# Shaping a nanobody to the helices of PhnA

The site on PhnA, a protein from Gammaproteobacteria, poses a mixed chemical problem. Its helices and loops set acidic and basic side chains beside greasy patches and exposed backbone, so a binder must cover the nonpolar parts without stranding polar groups away from water.

The target sequence: MSKAREKHAERLEALSLLGKDLTRRSRAHCELCDAHGIKLAPYEVKPAQEAPDIEHTVFACEFCIGQLLKPKTFSTDHWRCLNTSVWSEIAPVQIVAVRVLKHLAVNVEWAADLYDQLYIAPEIAQRIDQGEM

The starting nanobody: QVQLVESGGGLVQAGGSLRLSCAASGLIVRLHTLGWFRQAPGKEREFVAAIRISGKTDYADSVKGRFTISRDNSKNTQYLQMNSLKPEDTAVYYCAAGSNPRTRGEEYYTYWGQGTQVTVSS

A model of the two together, with the target as the first chain:
Amino acid sequence: MSKAREKHAERLEALSLLGKDLTRRSRAHCELCDAHGIKLAPYEVKPAQEAPDIEHTVFACEFCIGQLLKPKTFSTDHWRCLNTSVWSEIAPVQIVAVRVLKHLAVNVEWAADLYDQLYIAPEIAQRIDQGEM
Amino acid sequence: QVQLVESGGGLVQAGGSLRLSCAASGLIVRLHTLGWFRQAPGKEREFVAAIRISGKTDYADSVKGRFTISRDNSKNTQYLQMNSLKPEDTAVYYCAAGSNPRTRGEEYYTYWGQGTQVTVSS
Repeated sequence: MSKAREKHAERLEALSLLGKDLTRRSRAHCELCDAHGIKLAPYEVKPAQEAPDIEHTVFACEFCIGQLLKPKTFSTDHWRCLNTSVWSEIAPVQIVAVRVLKHLAVNVEWAADLYDQLYIAPEIAQRIDQGEM
Repeated sequence: QVQLVESGGGLVQAGGSLRLSCAASGLIVRLHTLGWFRQAPGKEREFVAAIRISGKTDYADSVKGRFTISRDNSKNTQYLQMNSLKPEDTAVYYCAAGSNPRTRGEEYYTYWGQGTQVTVSS
């Protein structure tokens, strides 16, 4: 097994150990779109931390994660859920939600209007700027 | 490694015009709120102009009608066109970029250029 595969496997194990805490924090709902009764997985907010931790991780459904991995495929109707998640008191959730909203705001009028209404604490805005998704 | 680099400053007679440029690297200007601030000797830095992701603009009252902010996404650059310049426009001008849609406070901008001097002689 290569060193790269070993490090990846170790990171996946560390992420899985967050599962109980992420399930409790999210109440088993996707933290981006609020879907429940479906499989949820940890999504690490960029930039990658030295080790996985809950304050840099979002718990989200496969559809949201798939969208985040391919922003050019964003479903504008799906992301109407940002009307709620951009106001999240959970910092990693707000960061990802605002990053998605910024990408949509370029060409989507309701997203631009929502973005223009936000107040973002300076420390959160700095974290948003540290990655594009 | 984000960099914002201002250019286009200089000495100009009152009533004249200058165009400031701010080239960005390490960020995409289209995805940011973009702003200009200025600082005259002995004064605090003040808001001049901003353009949001949506394209909506905001101006300080002292420059409305004389200054125009714009961006060219293909060149990853923002601009400040300054017309009808007055001696009180003399300052170091700074470009800025951030993810906050708010525009007028320095605290809303994460990245800053090093500044370019504009001097307006009477």

Numbering runs sequentially along each chain, without an antibody scheme. None of these binders has been made or tested, and all structures and binding effects are computed. Each mutant changes the binder and is compared with the incumbent, the best design so far.

## The acidic helix face and the nonpolar patch

The first mutant changes Ser99 to Tyr in CDR3. The serine hydrogen-bonds to the target's Lys102, Asp129 and Tyr115 and touches its Ile128. The change is predicted to weaken binding greatly. Tyrosine keeps the backbone bond to Tyr115 and lies against the target's Ala125, Gln126 and Asp129, but the other two bonds vanish, and the binder's Thr110 loses Asp129 too. The ring probably covers that carboxylate without replacing its polar partners.

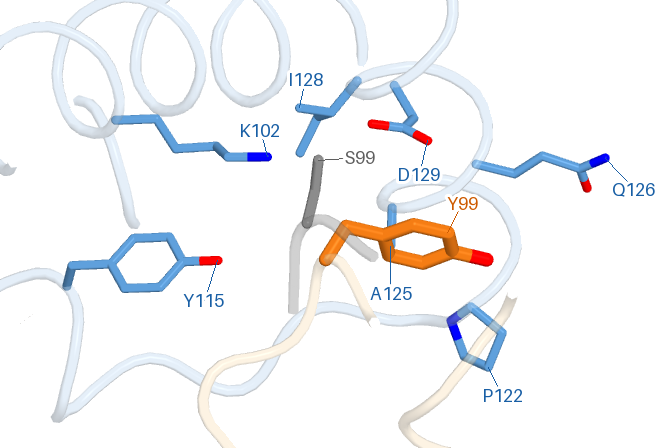
Ser99 to Tyr near the target's Lys102 and Asp129, with the old side chain gray, the new one orange and target residues blue. The close-ups each come from a single predicted structure, whose polar contacts are dashed; the description keeps to bonds found in a majority of the models.

In CDR2, Ile53 nestles among the target's Lys102, Ala105, Val106 and Tyr115. Here's what Ile53 to Asp does in the model: it lowers affinity sharply. The binder can no longer be placed reliably, so its contacts are unknown. Burying a charge on this largely nonpolar patch is the likely cost.

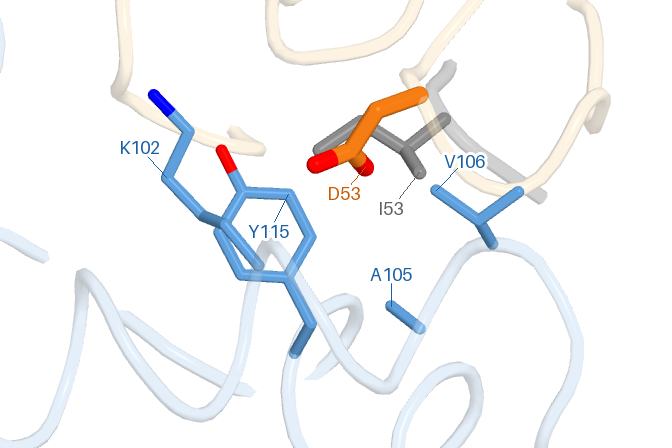
Ile53 to Asp beside the target's Ala105, Val106 and Tyr115.

The binder's Asn100 hydrogen-bonds to the backbone of the target's Ile120. If Asn100 were changed to Leu, binding would probably be compromised. Leucine touches the target's Ile120 and Ala125, and its backbone bonds to Tyr115, but the original bond is gone. Greasy contact seems a poor substitute for it.

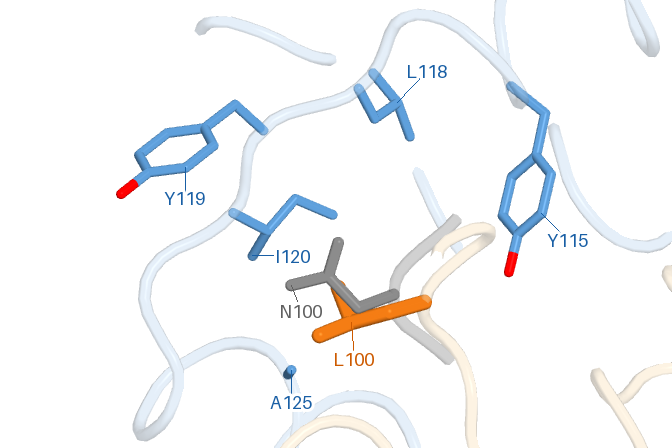
Asn100 to Leu beside the target's Ile120 and Ala125.

Thr110 in CDR3 rests against the target's Asp129 and hydrogen-bonds to it. Think of Thr110 to Asn as a roughly neutral change for predicted binding. Asparagine keeps that bond, adds another to the backbone of the target's Ala125 and touches Gln126. These additions may merely replace equally good contacts with water.

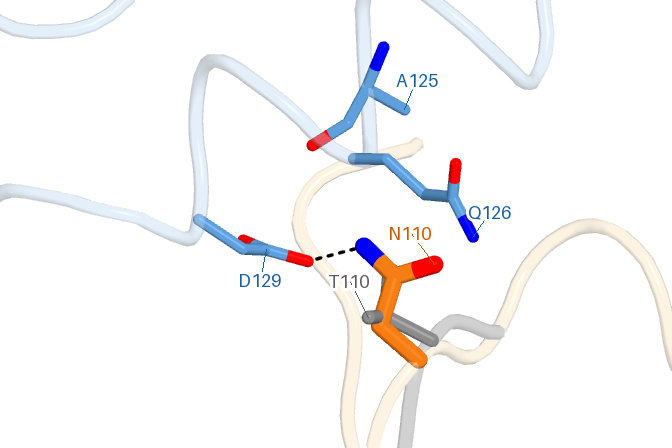
Thr110 to Asn near the target's Ala125, Gln126 and Asp129.

Thr110 to Gly removes the side chain that meets the target's Asp129. The model suggests that this leaves affinity about where it was. Glycine makes no lasting contact, while the binder's Arg30 gains a bond to the backbone of the target's Val106. Position 110 appears to contribute little, and the starting design remains the incumbent.

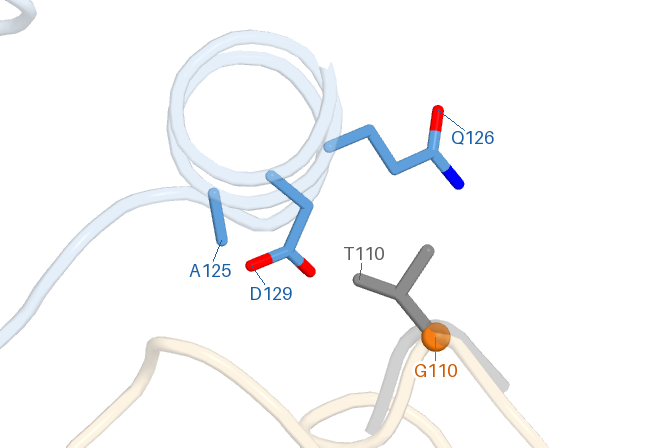
Thr110 to Gly near the target's Asp129.

## Around Asp116 and the target's loop

The next mutant pairs Ser54 to Tyr with Tyr111 to Pro. Ser54 hydrogen-bonds to the target's Asp116, while Tyr111 touches Asp129 and bonds to its backbone. Together the changes are expected to weaken binding severely. Tyr54 still bonds to Asp116 and reaches the target's Ala112, but Pro111 only grazes Asp129. The binder also loses Lys56's salt bridge to Asp116 and Thr110's hold on Asp129. Disturbing both acidic sites may explain the drop, though neither change can be singled out.

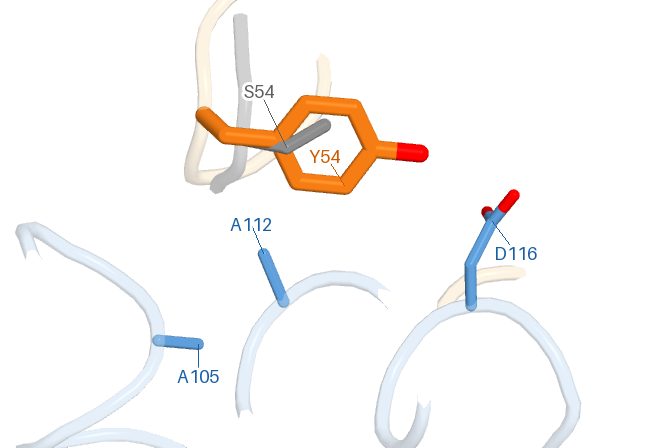
Ser54 to Tyr near the target's Ala112 and Asp116.

Asn100 to Ser comes with Pro101 to Asn. The asparagine at 100 bonds to the backbone of the target's Ile120, and the proline sits against its Tyr115, Asp116, Leu118 and Ile120. Here's what the pair does to predicted affinity: it lowers it steeply. Ser100 hardly reaches the target, while Asn101 bonds to the backbone of Tyr115, Asp116 and Leu118. Those new bonds apparently cannot repay the combined loss of the Ile120 bond and proline's snug, rigid ring.

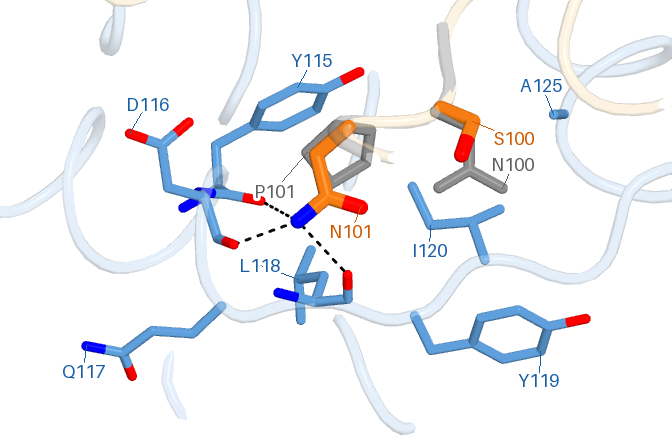
Asn100 to Ser and Pro101 to Asn along the target's Tyr115, Asp116, Leu118 and Ile120.

Another mutant combines Ser54 to Gly with Asn100 to Gln, altering the residues that bond to the target's Asp116 and Ile120 backbone, respectively. If both changes were made, binding would probably be improved. Gly54 gives up its bond and only brushes the target's Ala105 and Ala112. Gln100 keeps the backbone bond and also leans on Ile120. A longer amide plausibly offers both polar and nonpolar contact, but the credit belongs to the pair, and both changes enter the incumbent.

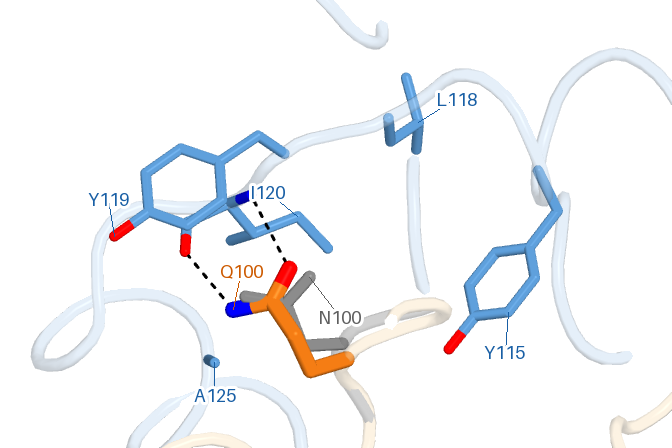
Asn100 to Gln beside the target's Tyr119 and Ile120.

## CDR1 and the surfaces around Lys102

His32 in CDR1 hydrogen-bonds to the target's Asp129. Think of His32 to Arg as a major downgrade to predicted binding. No dependable arrangement of the complex emerges. Although arginine complements aspartate, it may be too long for this spot, or repelled by the target's nearby Lys102.

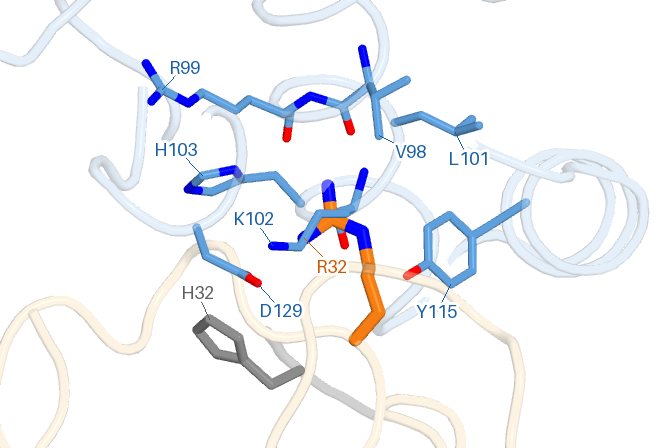
His32 to Arg, laid onto the earlier design's pose, near the target's Lys102 and Asp129.

Ile53 to Arg returns to the patch formed by the target's Lys102, Ala105, Val106 and Tyr115. The model suggests that this leaves affinity far lower than before. The binder's placement again becomes uncertain. With both charges disfavored, the patch seems to prefer a hydrocarbon side chain.

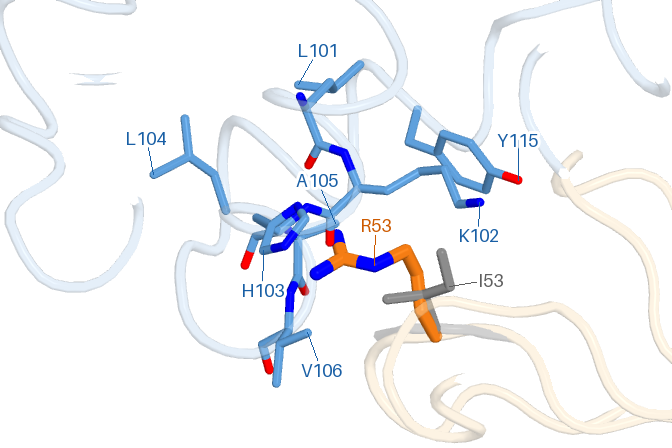
Ile53 to Arg, laid onto the earlier design's pose, near the target's Lys102, Val106 and Tyr115.

Ile28 to Ser replaces a greasy CDR1 residue lying against the target's Glu132. This is predicted to improve binding. Serine hydrogen-bonds to Glu132 through both side chain and backbone, and the binder's Leu31 now touches that glutamate too, although Arg30 slips off the target's Val106. A hydroxyl probably makes a better neighbor for the acid than a hydrocarbon does. Ser28 joins the incumbent.

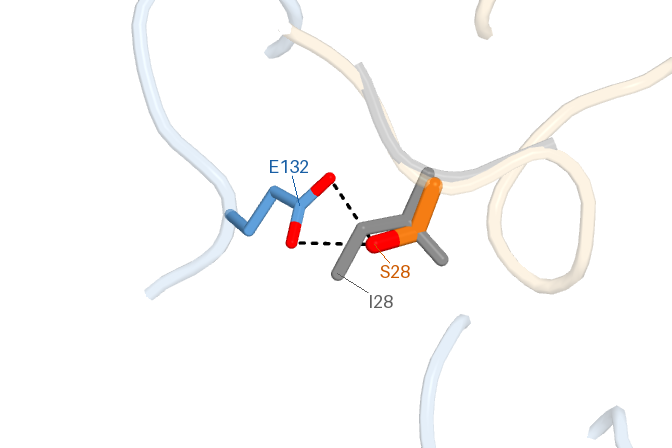
Ile28 to Ser beside the target's Glu132.

## CDR3 beside Asp129

The binder's Gly98 has only slight contact with the target's Asp129. Here's what Gly98 to Tyr does in the model: it lowers affinity. The ring finds no stable partner on the target. Despite small gains elsewhere, the binder loses Ser28's backbone bond to Glu132, Pro101's contact with Leu118 and Thr110's bond to Asp129. The added bulk may be nudging the loops out of position.

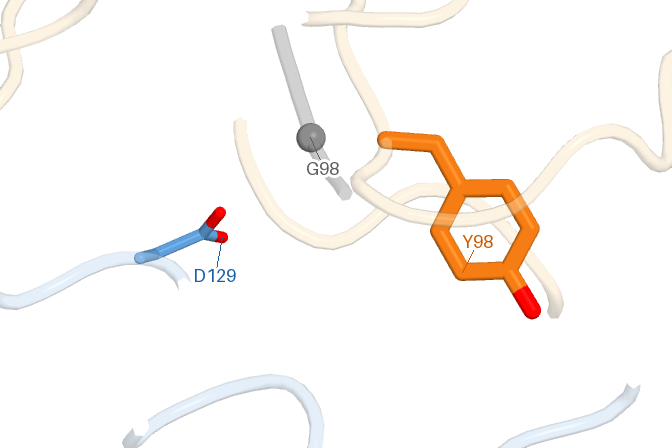
Gly98 to Tyr near the target's Asp129.

Ser99 still hydrogen-bonds to the target's Lys102, Asp129 and Tyr115. If Ser99 were changed to Arg, binding would probably be improved. Arginine gives up those bonds but forms a salt bridge with Asp129 and stretches along the target's Ala125 and Gln126. Nearby, the binder's Tyr111 switches from the backbone of Asp129 to its side chain, and Thr110 loses its bond. Tyrosine at 99 covered the same residues and fared poorly, so the positive charge is the likely difference. Arg99 is carried forward.

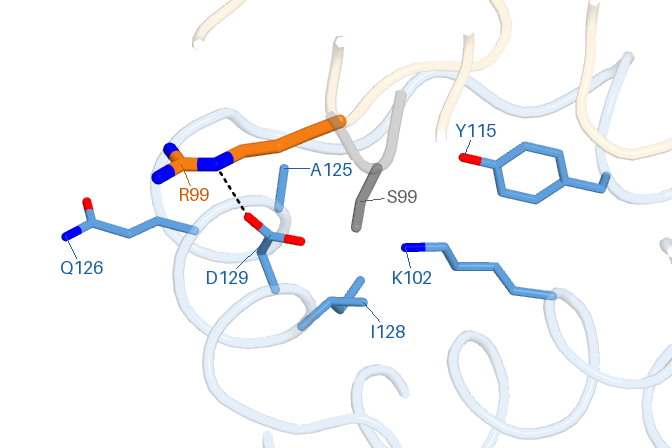
Ser99 to Arg near the target's Ala125, Gln126 and Asp129.

## The contacts near Val106 and Tyr115

Ile53 to Phe sets an aromatic ring where isoleucine meets the target's Lys102, Ala105, Val106 and Tyr115. Think of this as a large downgrade to expected binding. The model cannot settle on how the two proteins meet. Alongside the aspartate and arginine results, this suggests that the patch needs isoleucine's compact shape as well as its greasiness.

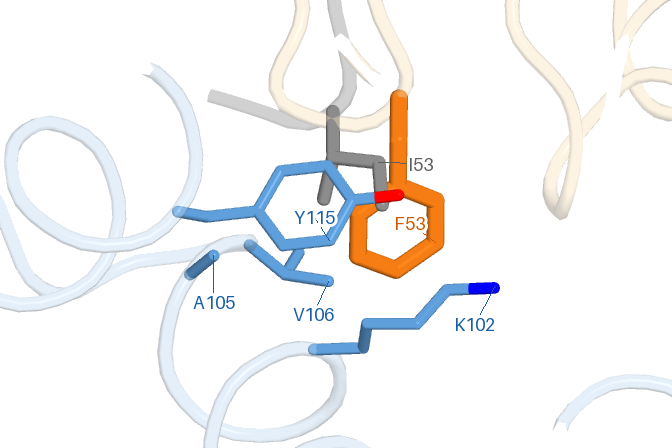
Ile53 to Phe, laid onto the earlier design's pose, near the target's Ala105, Val106 and Tyr115.

Arg30 to Gly is paired with Pro101 to Gly. By now Arg30 only skims the target's His103 and Val106, while Pro101 rests against its Tyr115, Asp116 and Leu118. The model suggests that the pair leaves affinity lower than before. Neither glycine makes much contact. The binder's Arg52 gains a salt bridge to Asp116, but Ser28 and Leu31 loosen their hold on the target's Glu132. Lost packing and floppier loops are plausible causes, though the two changes cannot be separated.

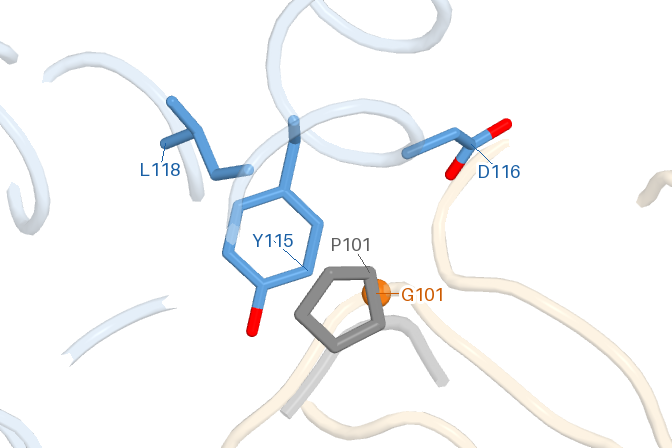
Pro101 to Gly beside the target's Tyr115, Asp116 and Leu118.

## What this site wants

The best design overall carries Ile28 to Ser, Ser54 to Gly, Ser99 to Arg and Asn100 to Gln. Its interface is modelled with confidence, and it is predicted to bind much better than the start.

The final sequence: QVQLVESGGGLVQAGGSLRLSCAASGLSVRLHTLGWFRQAPGKEREFVAAIRIGGKTDYADSVKGRFTISRDNSKNTQYLQMNSLKPEDTAVYYCAAGRQPRTRGEEYYTYWGQGTQVTVSS

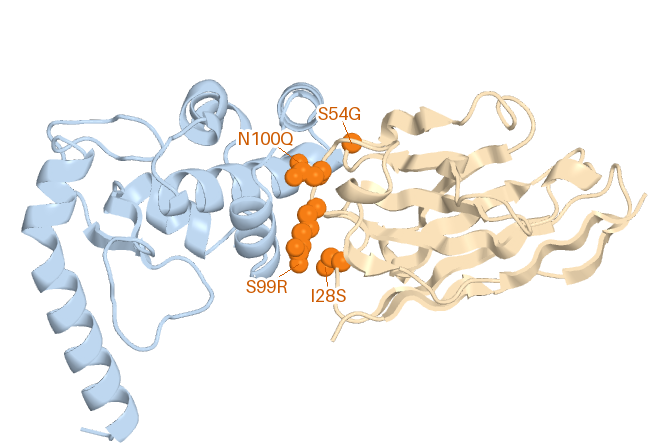
The final complex, with the target pale blue, the binder pale orange and side chains that differ from the start as orange spheres.

The predictions favor a compact, branched hydrocarbon at binder position 53, against the target's Lys102, Ala105, Val106 and Tyr115. Around the target's Asp129 they favor histidine at 32 and arginine at 99, supported by the binder's Tyr111, while position 110 is tolerant. The target's Glu132 suits a small hydrogen-bond donor at 28.

Along the target's loop, the favored design has an amide at 100 to reach the Ile120 backbone and proline at 101 against Tyr115, Asp116 and Leu118, although the evidence for glutamine and proline comes from paired changes. The predictions argue against charge or an aromatic ring at 53, arginine at 32, tyrosine at 98 or 99, and trading the amide at 100 for a purely greasy side chain.